User: The target is a GNAT family acetyltransferase from Halobacteria.

Target sequence: MTLENTERHDGTTTATTEDGETVYLNLEETKSGTEHPFFVTYSDEAEENRYGYYCSNCGSLKTTRDAQDHIECTECGNVHTPKSAESYDDSYL

Starting minibinder: SSKKSIKRAAKNAKKLAKILKKLAKKGKFSPNMIKTVELLIDFVESLIKKAKKQDDAAFSASIIKKLKRIRTMLKKLLPKLQKIEAKLKKHHN

Modelled complex:
Amino acid sequence: MTLENTERHDGTTTATTEDGETVYLNLEETKSGTEHPFFVTYSDEAEENRYGYYCSNCGSLKTTRDAQDHIECTECGNVHTPKSAESYDDSYL
Amino acid sequence: SSKKSIKRAAKNAKKLAKILKKLAKKGKFSPNMIKTVELLIDFVESLIKKAKKQDDAAFSASIIKKLKRIRTMLKKLLPKLQKIEAKLKKHHN
């Protein structure tokens, strides 16, 4: 029995990798995307070990991040362009 | 679950809810958007539960009122997205 989208009380949100590993999505830690936001993900519930990003446009965990924090979903092409172009003032355009 | 962390989580949930509402108004639908709205509803509901456990009645009442408004916004958005998804699948077929 596989529980792909297990709801958890206390606001814990999980997804399952293709290898069957559980990752934890942080809905408070978003990056803008050209299509839809990305959420930061962790390999542990305590959020001490970063895993990567969740693309909310297609639901994929398959993302890349380069040295300048450009993030790309390899499944759908959703892209985050970092810091100097991203105003962190709650404006999400 | 400090009061500070609950306030921050509510602010972030409101920000994400507004982003999702804006994307829907622009017609920027995605195959995963309904899932994202459902995840955020569950997150907000968990925050309401955490707020009820706080030993500060004034804080709890204030923050729960704000969280319920966010939940209402998302619950109104969800059936609109489900209707759009059903129409797109029916038209595609």
């Amino acid at each position: 029995m596989t529980l792909e989208n297990t709801e958890r009380h206390d606001g814990t949100t999980t997804a399952t990798t293709e290898d069957g590993e559980t990752v934890y999505l942080n809905l408070e830690e978003t990056k803008s995307g050209t299509e839809h936001p990305f959420f930061v993900t962790y390999s542990d519930e305590a959020e001490e070990n970063r895993y990567g990003y969740y693309c909310s446009n297609c639901g994929s965990l398959k993302t890349t991040r380069d040295a300048q924090d450009h993030i790309e979903c390899t499944e759908c092409g959703n892209v985050h362009t970092p810091k100097s172009a991203e105003s962190y003032d709650d404006s999400y355009l | 679950s400090s009061k500070k962390s609950i306030k921050r989580a509510a602010k972030n949930a409101k920000k994400l809810a507004k982003i999702l509402k804006k994307l829907a108004k622009k017609g920027k639908f995605s195959p995963n958007m309904i899932k994202t709205v459902e995840l955020l509803i569950d997150f907000v509901e968990s925050l309401i539960k955490k707020a009820k456990k706080q030993d500060d009645a004034a804080f709890s009442a204030s923050i729960i009122k704000k969280l319920k408004r966010i939940r209402t916004m998302l619950k109104k958005l969800l059936p609109k997205l489900q209707k759009i998804e059903a129409k797109l699948k029916k038209h595609h077929n």

Reply: Every structure and outcome discussed here is a computed prediction, with no binding measurements behind it.

User: What do K28Y, F29L and K50A do to the binder?

Reply: They are predicted to be severely damaging, leaving no reliable binding mode. In the starting design, the binder's loop residue Lys28 hydrogen-bonds to the target's Thr34 backbone and, through its own backbone, to His36. Binder Phe29 only grazes that histidine, and Lys50 has no lasting contact. Tyrosine may disrupt the loop's anchoring, though no substitution is isolated.

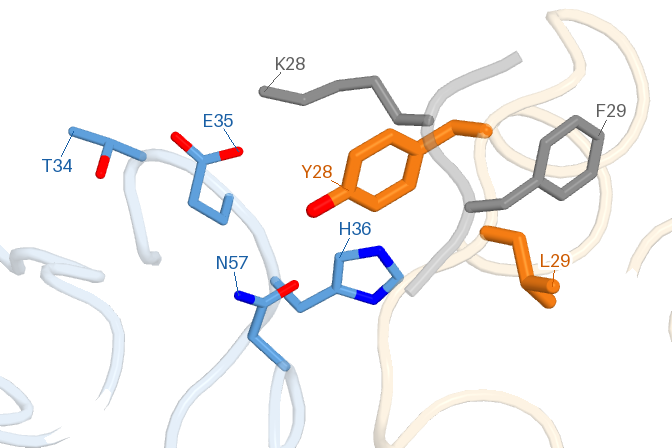
K28Y and F29L overlaid on the parent pose near target Thr34 and His36, with old side chains gray, new ones orange and target residues blue. In every panel, a dashed line is a polar contact in that particular model; the description keeps to bonds found in a majority of the models.

User: Back on the starting design, what about K11N, K35H and L39E?

Reply: This trial is predicted to be very damaging, with no dependable pose. Binder Lys11 and Lys35 offer little contact, but Leu39, on helix 2, rests against the target's Thr13. Glutamate there probably puts a charge where a nonpolar surface fits.

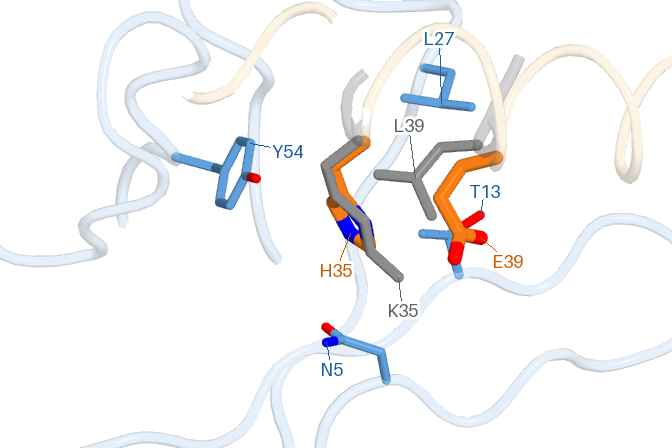
L39E and K35H overlaid near target Thr13 and Tyr54.

User: And K15H, L16K, I19V and L40I?

Reply: The set is predicted to be highly damaging, and docking becomes uncertain. On the binder's helix 1, Leu16 meets the target's Phe39 and Ile19 its Tyr92; binder positions 15 and 40 contribute little. Burying lysine against an aromatic ring is a plausible cost.

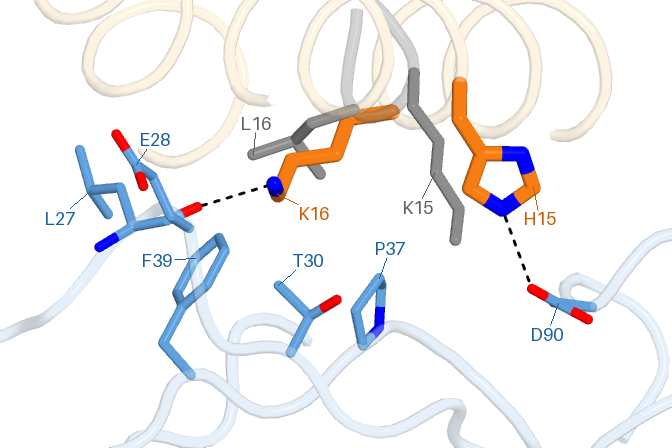
L16K and K15H near target Leu27 and Phe39.

User: How do K15V, L16F, S30E and K35L fare?

Reply: They are predicted to be severely damaging, with no credible complex. Phenylalanine keeps binder position 16 hydrophobic but may be too bulky beside the target's Phe39. Glutamate may also crowd the site where binder Ser30 touches the target's His36 and hydrogen-bonds to its Asn57 backbone.

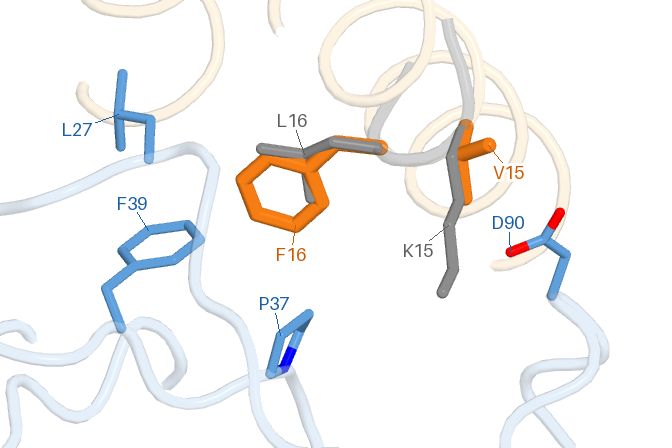
L16F and K15V overlaid near target Leu27 and Phe39.

User: What happens with A9L, D42F, K49M and K50R?

Reply: The combination is predicted to be strongly damaging. Binder Leu9 now leans on the target's Glu28 and Phe42 on its Arg8, while binder Phe43 loses Glu28. The new residues at 49 and 50 stay out of contact. These shifts do not explain so large a decline.

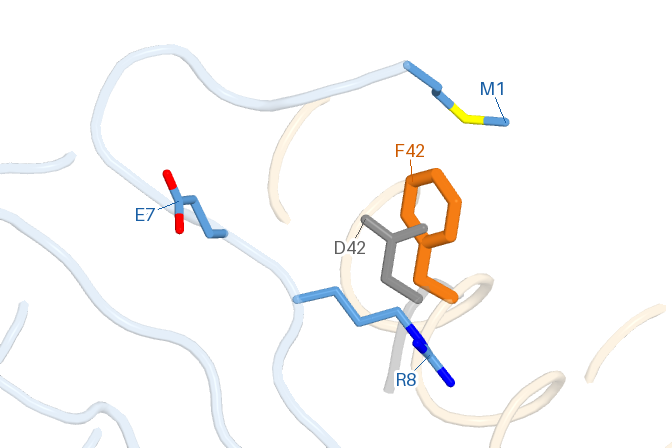
D42F near target Glu7 and Arg8.

User: What about K22W, L39Y and K49Q?

Reply: These are predicted to be very damaging, and the binder finds no convincing placement. Of the replaced residues, only Leu39 has a steady contact, with the target's Thr13, so tyrosine's large ring may not fit there.

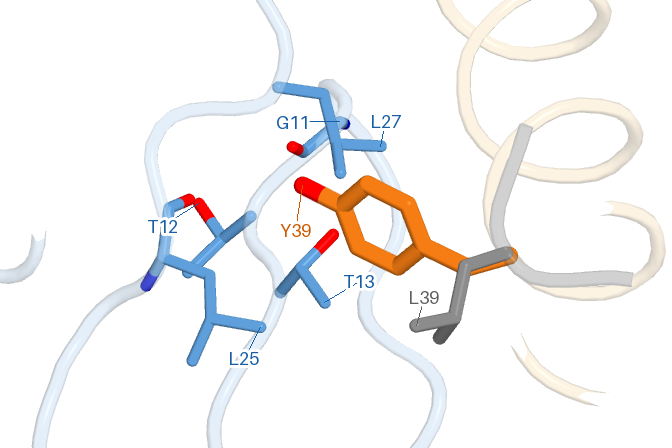
L39Y overlaid near target Thr13 and Leu27.

User: And N12A, K15R, L20F and K49R?

Reply: This trial is predicted to be advantageous and becomes the parent sequence. Binder Phe20 reaches the target's His36 and Pro37, where leucine had no steady contact, and binder Arg49 forms a salt bridge with the target's Asp10. Binder Ala12 still touches the target's Glu28 but gives up asparagine's hydrogen bond, and Arg15 merely skims the surface. Binder Ile19 also gains the target's Pro37, while Ser30 loses its His36 contact. Ring packing and charge pairing could both help, but their effects cannot be separated.

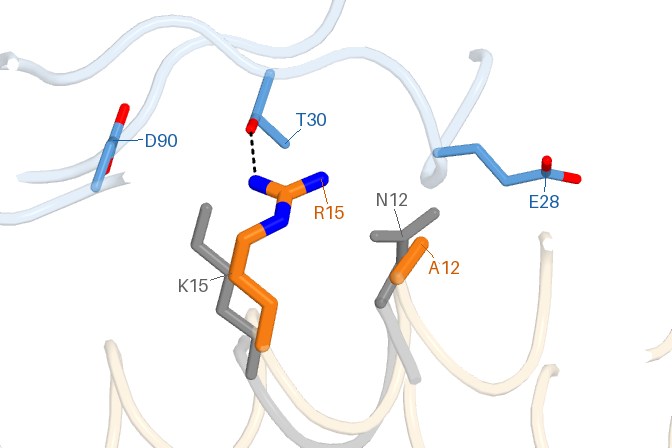
K15R and N12A near target Glu28, Thr30 and Asp90.

User: On that new parent, what do S30I, N32S and S46R do?

Reply: They are predicted to be strongly damaging. Binder position 30 loses its hydrogen bond to the target's Asn57 backbone, and position 46 its bond to Arg8. Binder Asn32 bonds to the target's Tyr54 and Ser56 backbone, whereas the shorter serine bonds to the Asn57 backbone instead. The pose shifts, and binder Lys28 releases the target's Thr34. This polar network probably holds the binder in register.

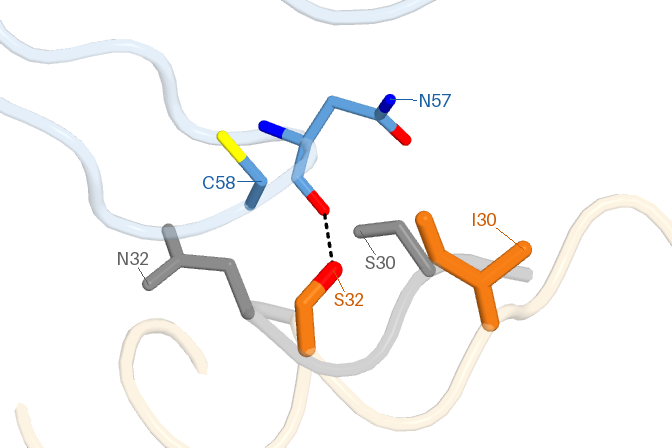
N32S and S30I near target Asn57 and Cys58, with the parent overlaid on the new pose.

User: How about N32V, L39Q, D42R and F43D?

Reply: The group is predicted to be severely damaging, with no trustworthy pose. Valine cannot make binder Asn32's side-chain hydrogen bonds, glutamine makes position 39 polar, and aspartate replaces Phe43, which lies against the target's Arg8, Leu27 and Glu28. Binder Arg42 might also repel that arginine. Any of these could contribute.

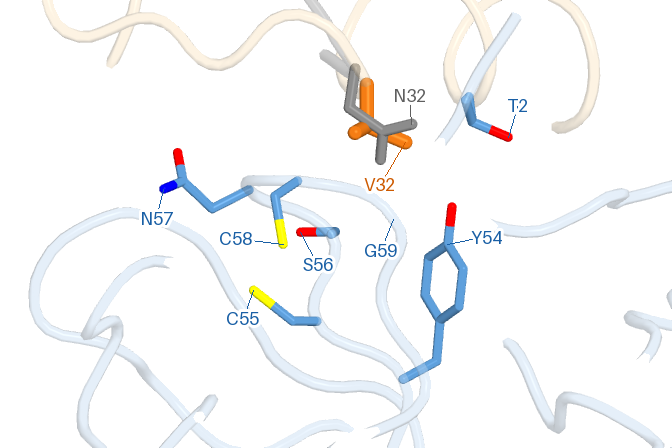
N32V overlaid near target Tyr54, Ser56 and Cys58.

User: What about D42S, F43L and K83R?

Reply: This trial is predicted to be damaging, though less drastically. Binder Leu43 keeps the target's Leu27 but loses the Arg8 and Glu28 contacts of the broader phenylalanine, a likely cause. Binder Ser42 still meets the target's Arg8, and position 83, on helix 3, stays out of contact.

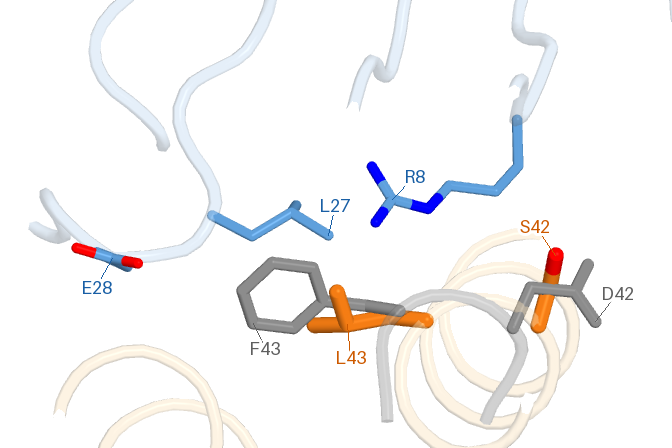
F43L and D42S near target Arg8, Leu27 and Glu28.

User: And L23Q, K28R, N32Y and L40V?

Reply: Together they are predicted to be highly damaging. Binder Tyr32 lies along the target's Asn57 to Gly59 without asparagine's hydrogen bonds. Binder Arg28 keeps the bond to the target's Thr34 but loses lysine's Glu35 salt bridge and the backbone bond to His36. Binder Gln23 adds a bond to the target's Glu35 backbone, apparently too little compensation, and Val40 makes no steady contact.

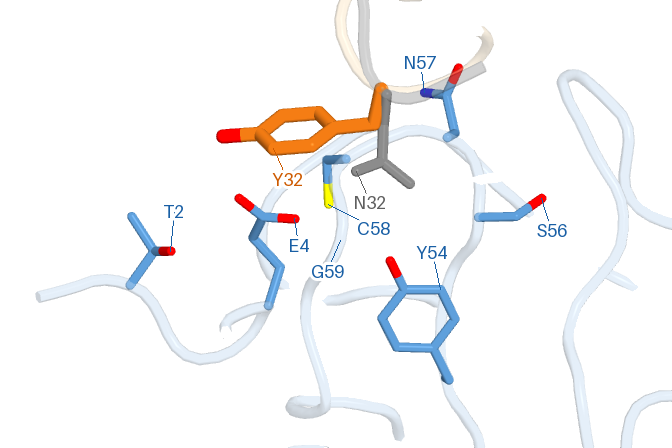
N32Y near target Tyr54 and Ser56 to Gly59.

User: What comes of R8Q, L16E, K28M and L39K?

Reply: They are predicted to be very damaging, leaving the docking unresolved. Binder Arg8 and Lys28 give up the charges that pair with the target's Glu28 and Glu35, while both leucine packing sites become charged. Both kinds of change probably hurt.

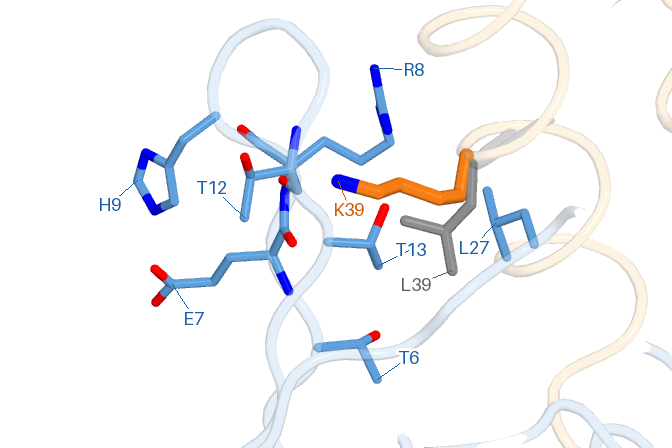
L39K overlaid near target Thr6, Arg8 and Thr13.

User: What about K35R, T36V and L39M?

Reply: These substitutions are predicted to be advantageous and are carried into the parent sequence. Binder Val36 keeps threonine's contact with the target's Phe39 and adds Ser56. Binder Met39 retains the target's Thr13 but drops Thr6 and Arg8, while Arg35 has no stable partner. Binder Leu16 also trades the target's Thr30 for Leu27. Replacing threonine's hydroxyl with a methyl may suit the aromatic neighbor, although valine is not tested alone.

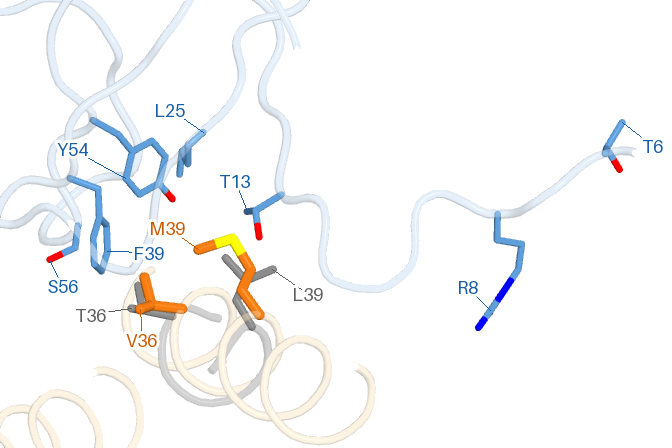
L39M and T36V near target Thr13, Phe39 and Ser56.

User: From there, what do A9K, F20N, S30L and D42Y do?

Reply: They are predicted to be severely damaging, with no reliable pose. The binder loses Phe20's ring against the target's His36 and Pro37, and Ser30's hydroxyl beside its Asn57. These seem likelier causes than binder positions 9 and 42, which hardly reach the target.

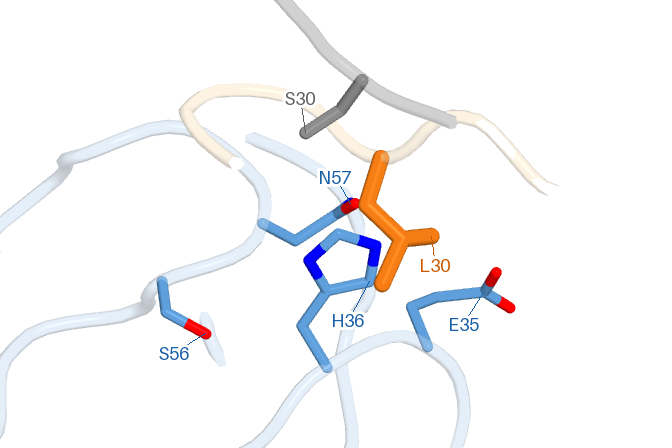
S30L overlaid near target His36 and Asn57.

User: And K4R, M39I, D42S and K89Q?

Reply: The set is predicted to be tolerated, with essentially no change, so the parent sequence stays. Binder Ile39 touches the target's Thr13 and Leu27, suggesting that another medium-sized hydrophobic residue serves here. The other new residues make no steady contact. Tolerance of D42S also points toward F43L as the earlier liability, although the parent differs.

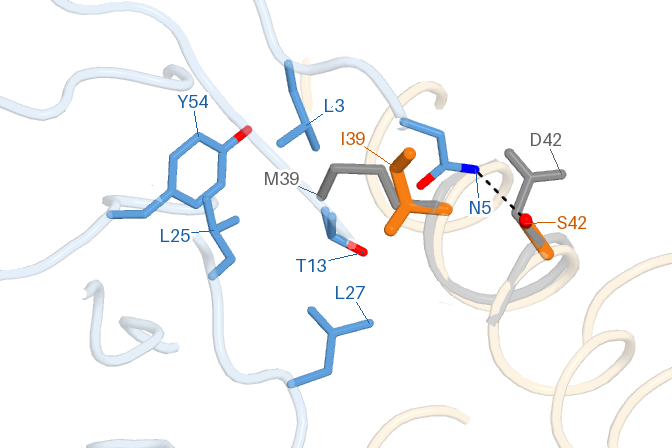
M39I and D42S near target Thr13 and Leu27.

User: How do N32M, M33S and R49H fare?

Reply: They are predicted to be strongly damaging. Binder Met32 touches the target's Asn57 to Gly59 but loses the bonds to Tyr54 and Ser56. Binder Ser33 swaps packing against the target's His36 for a hydrogen bond, and His49 loses arginine's now faint contact with its Asp10. The pose moves, breaking binder Lys28's salt bridge. Again, packing seems a poor substitute for the asparagine's bonds.

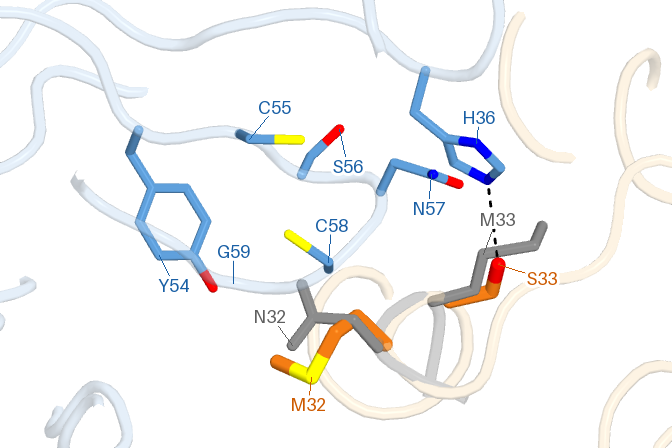
N32M and M33S near target His36, Tyr54 and Ser56.

User: What about A9N, L23D, S30L and L40E?

Reply: This trial is predicted to be very damaging, with no settled binding mode. Binder Asp23 replaces a leucine nestled against the target's His36, and Leu30 cannot make serine's side-chain bond. Binder Glu40 also brings charge near the target's Leu27. The blame cannot be apportioned.

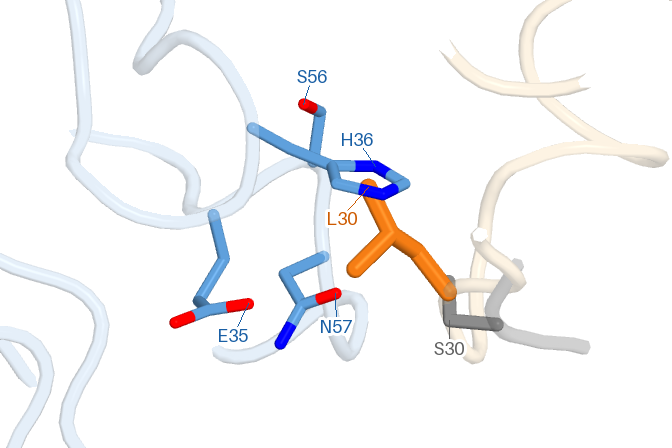
S30L overlaid near target His36 and Asn57.

User: Which design comes out best, and what does this target want?

Reply: The best design carries N12A, K15R, L20F, K35R, T36V, L39M and K49R, and has a confidently predicted interface.

Its sequence is: SSKKSIKRAAKAAKRLAKIFKKLAKKGKFSPNMIRVVEMLIDFVESLIRKAKKQDDAAFSASIIKKLKRIRTMLKKLLPKLQKIEAKLKKHHN

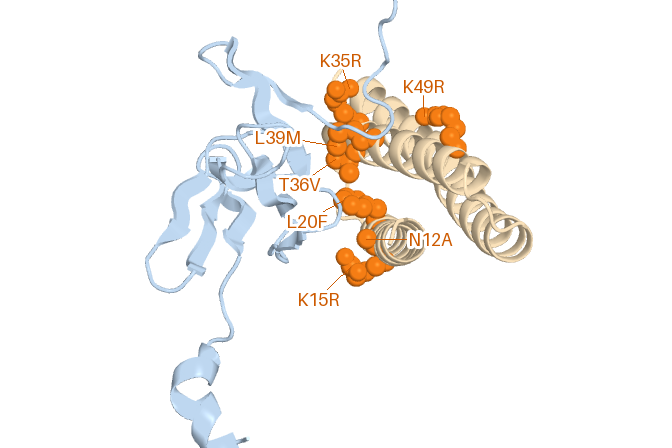
The final complex, with the target pale blue, the binder pale orange and side chains that differ from the start as orange spheres.

The predictions favor precise polar anchors flanked by fitted hydrophobic residues, though every trial combines substitutions, so individual preferences are inferred. The binder's anchors are Lys28 for the target's Thr34 to His36, a small Ser30 for its Asn57 backbone, and Asn32 for its Tyr54 and Ser56. Every trial replacing one of them fares much worse.

For packing, the predictions favor binder Leu16 and Val36 against the target's Phe39, and binder Ile19, Phe20, Leu23 and Met33 around its His36 and Pro37. Binder position 39 suits methionine, isoleucine or leucine near the target's Thr13, and position 43 suits phenylalanine beside its Leu27. They disfavor charged or aromatic residues at binder positions 16 and 39, bulk at 30, and giving up the anchors' hydrogen bonds for extra packing.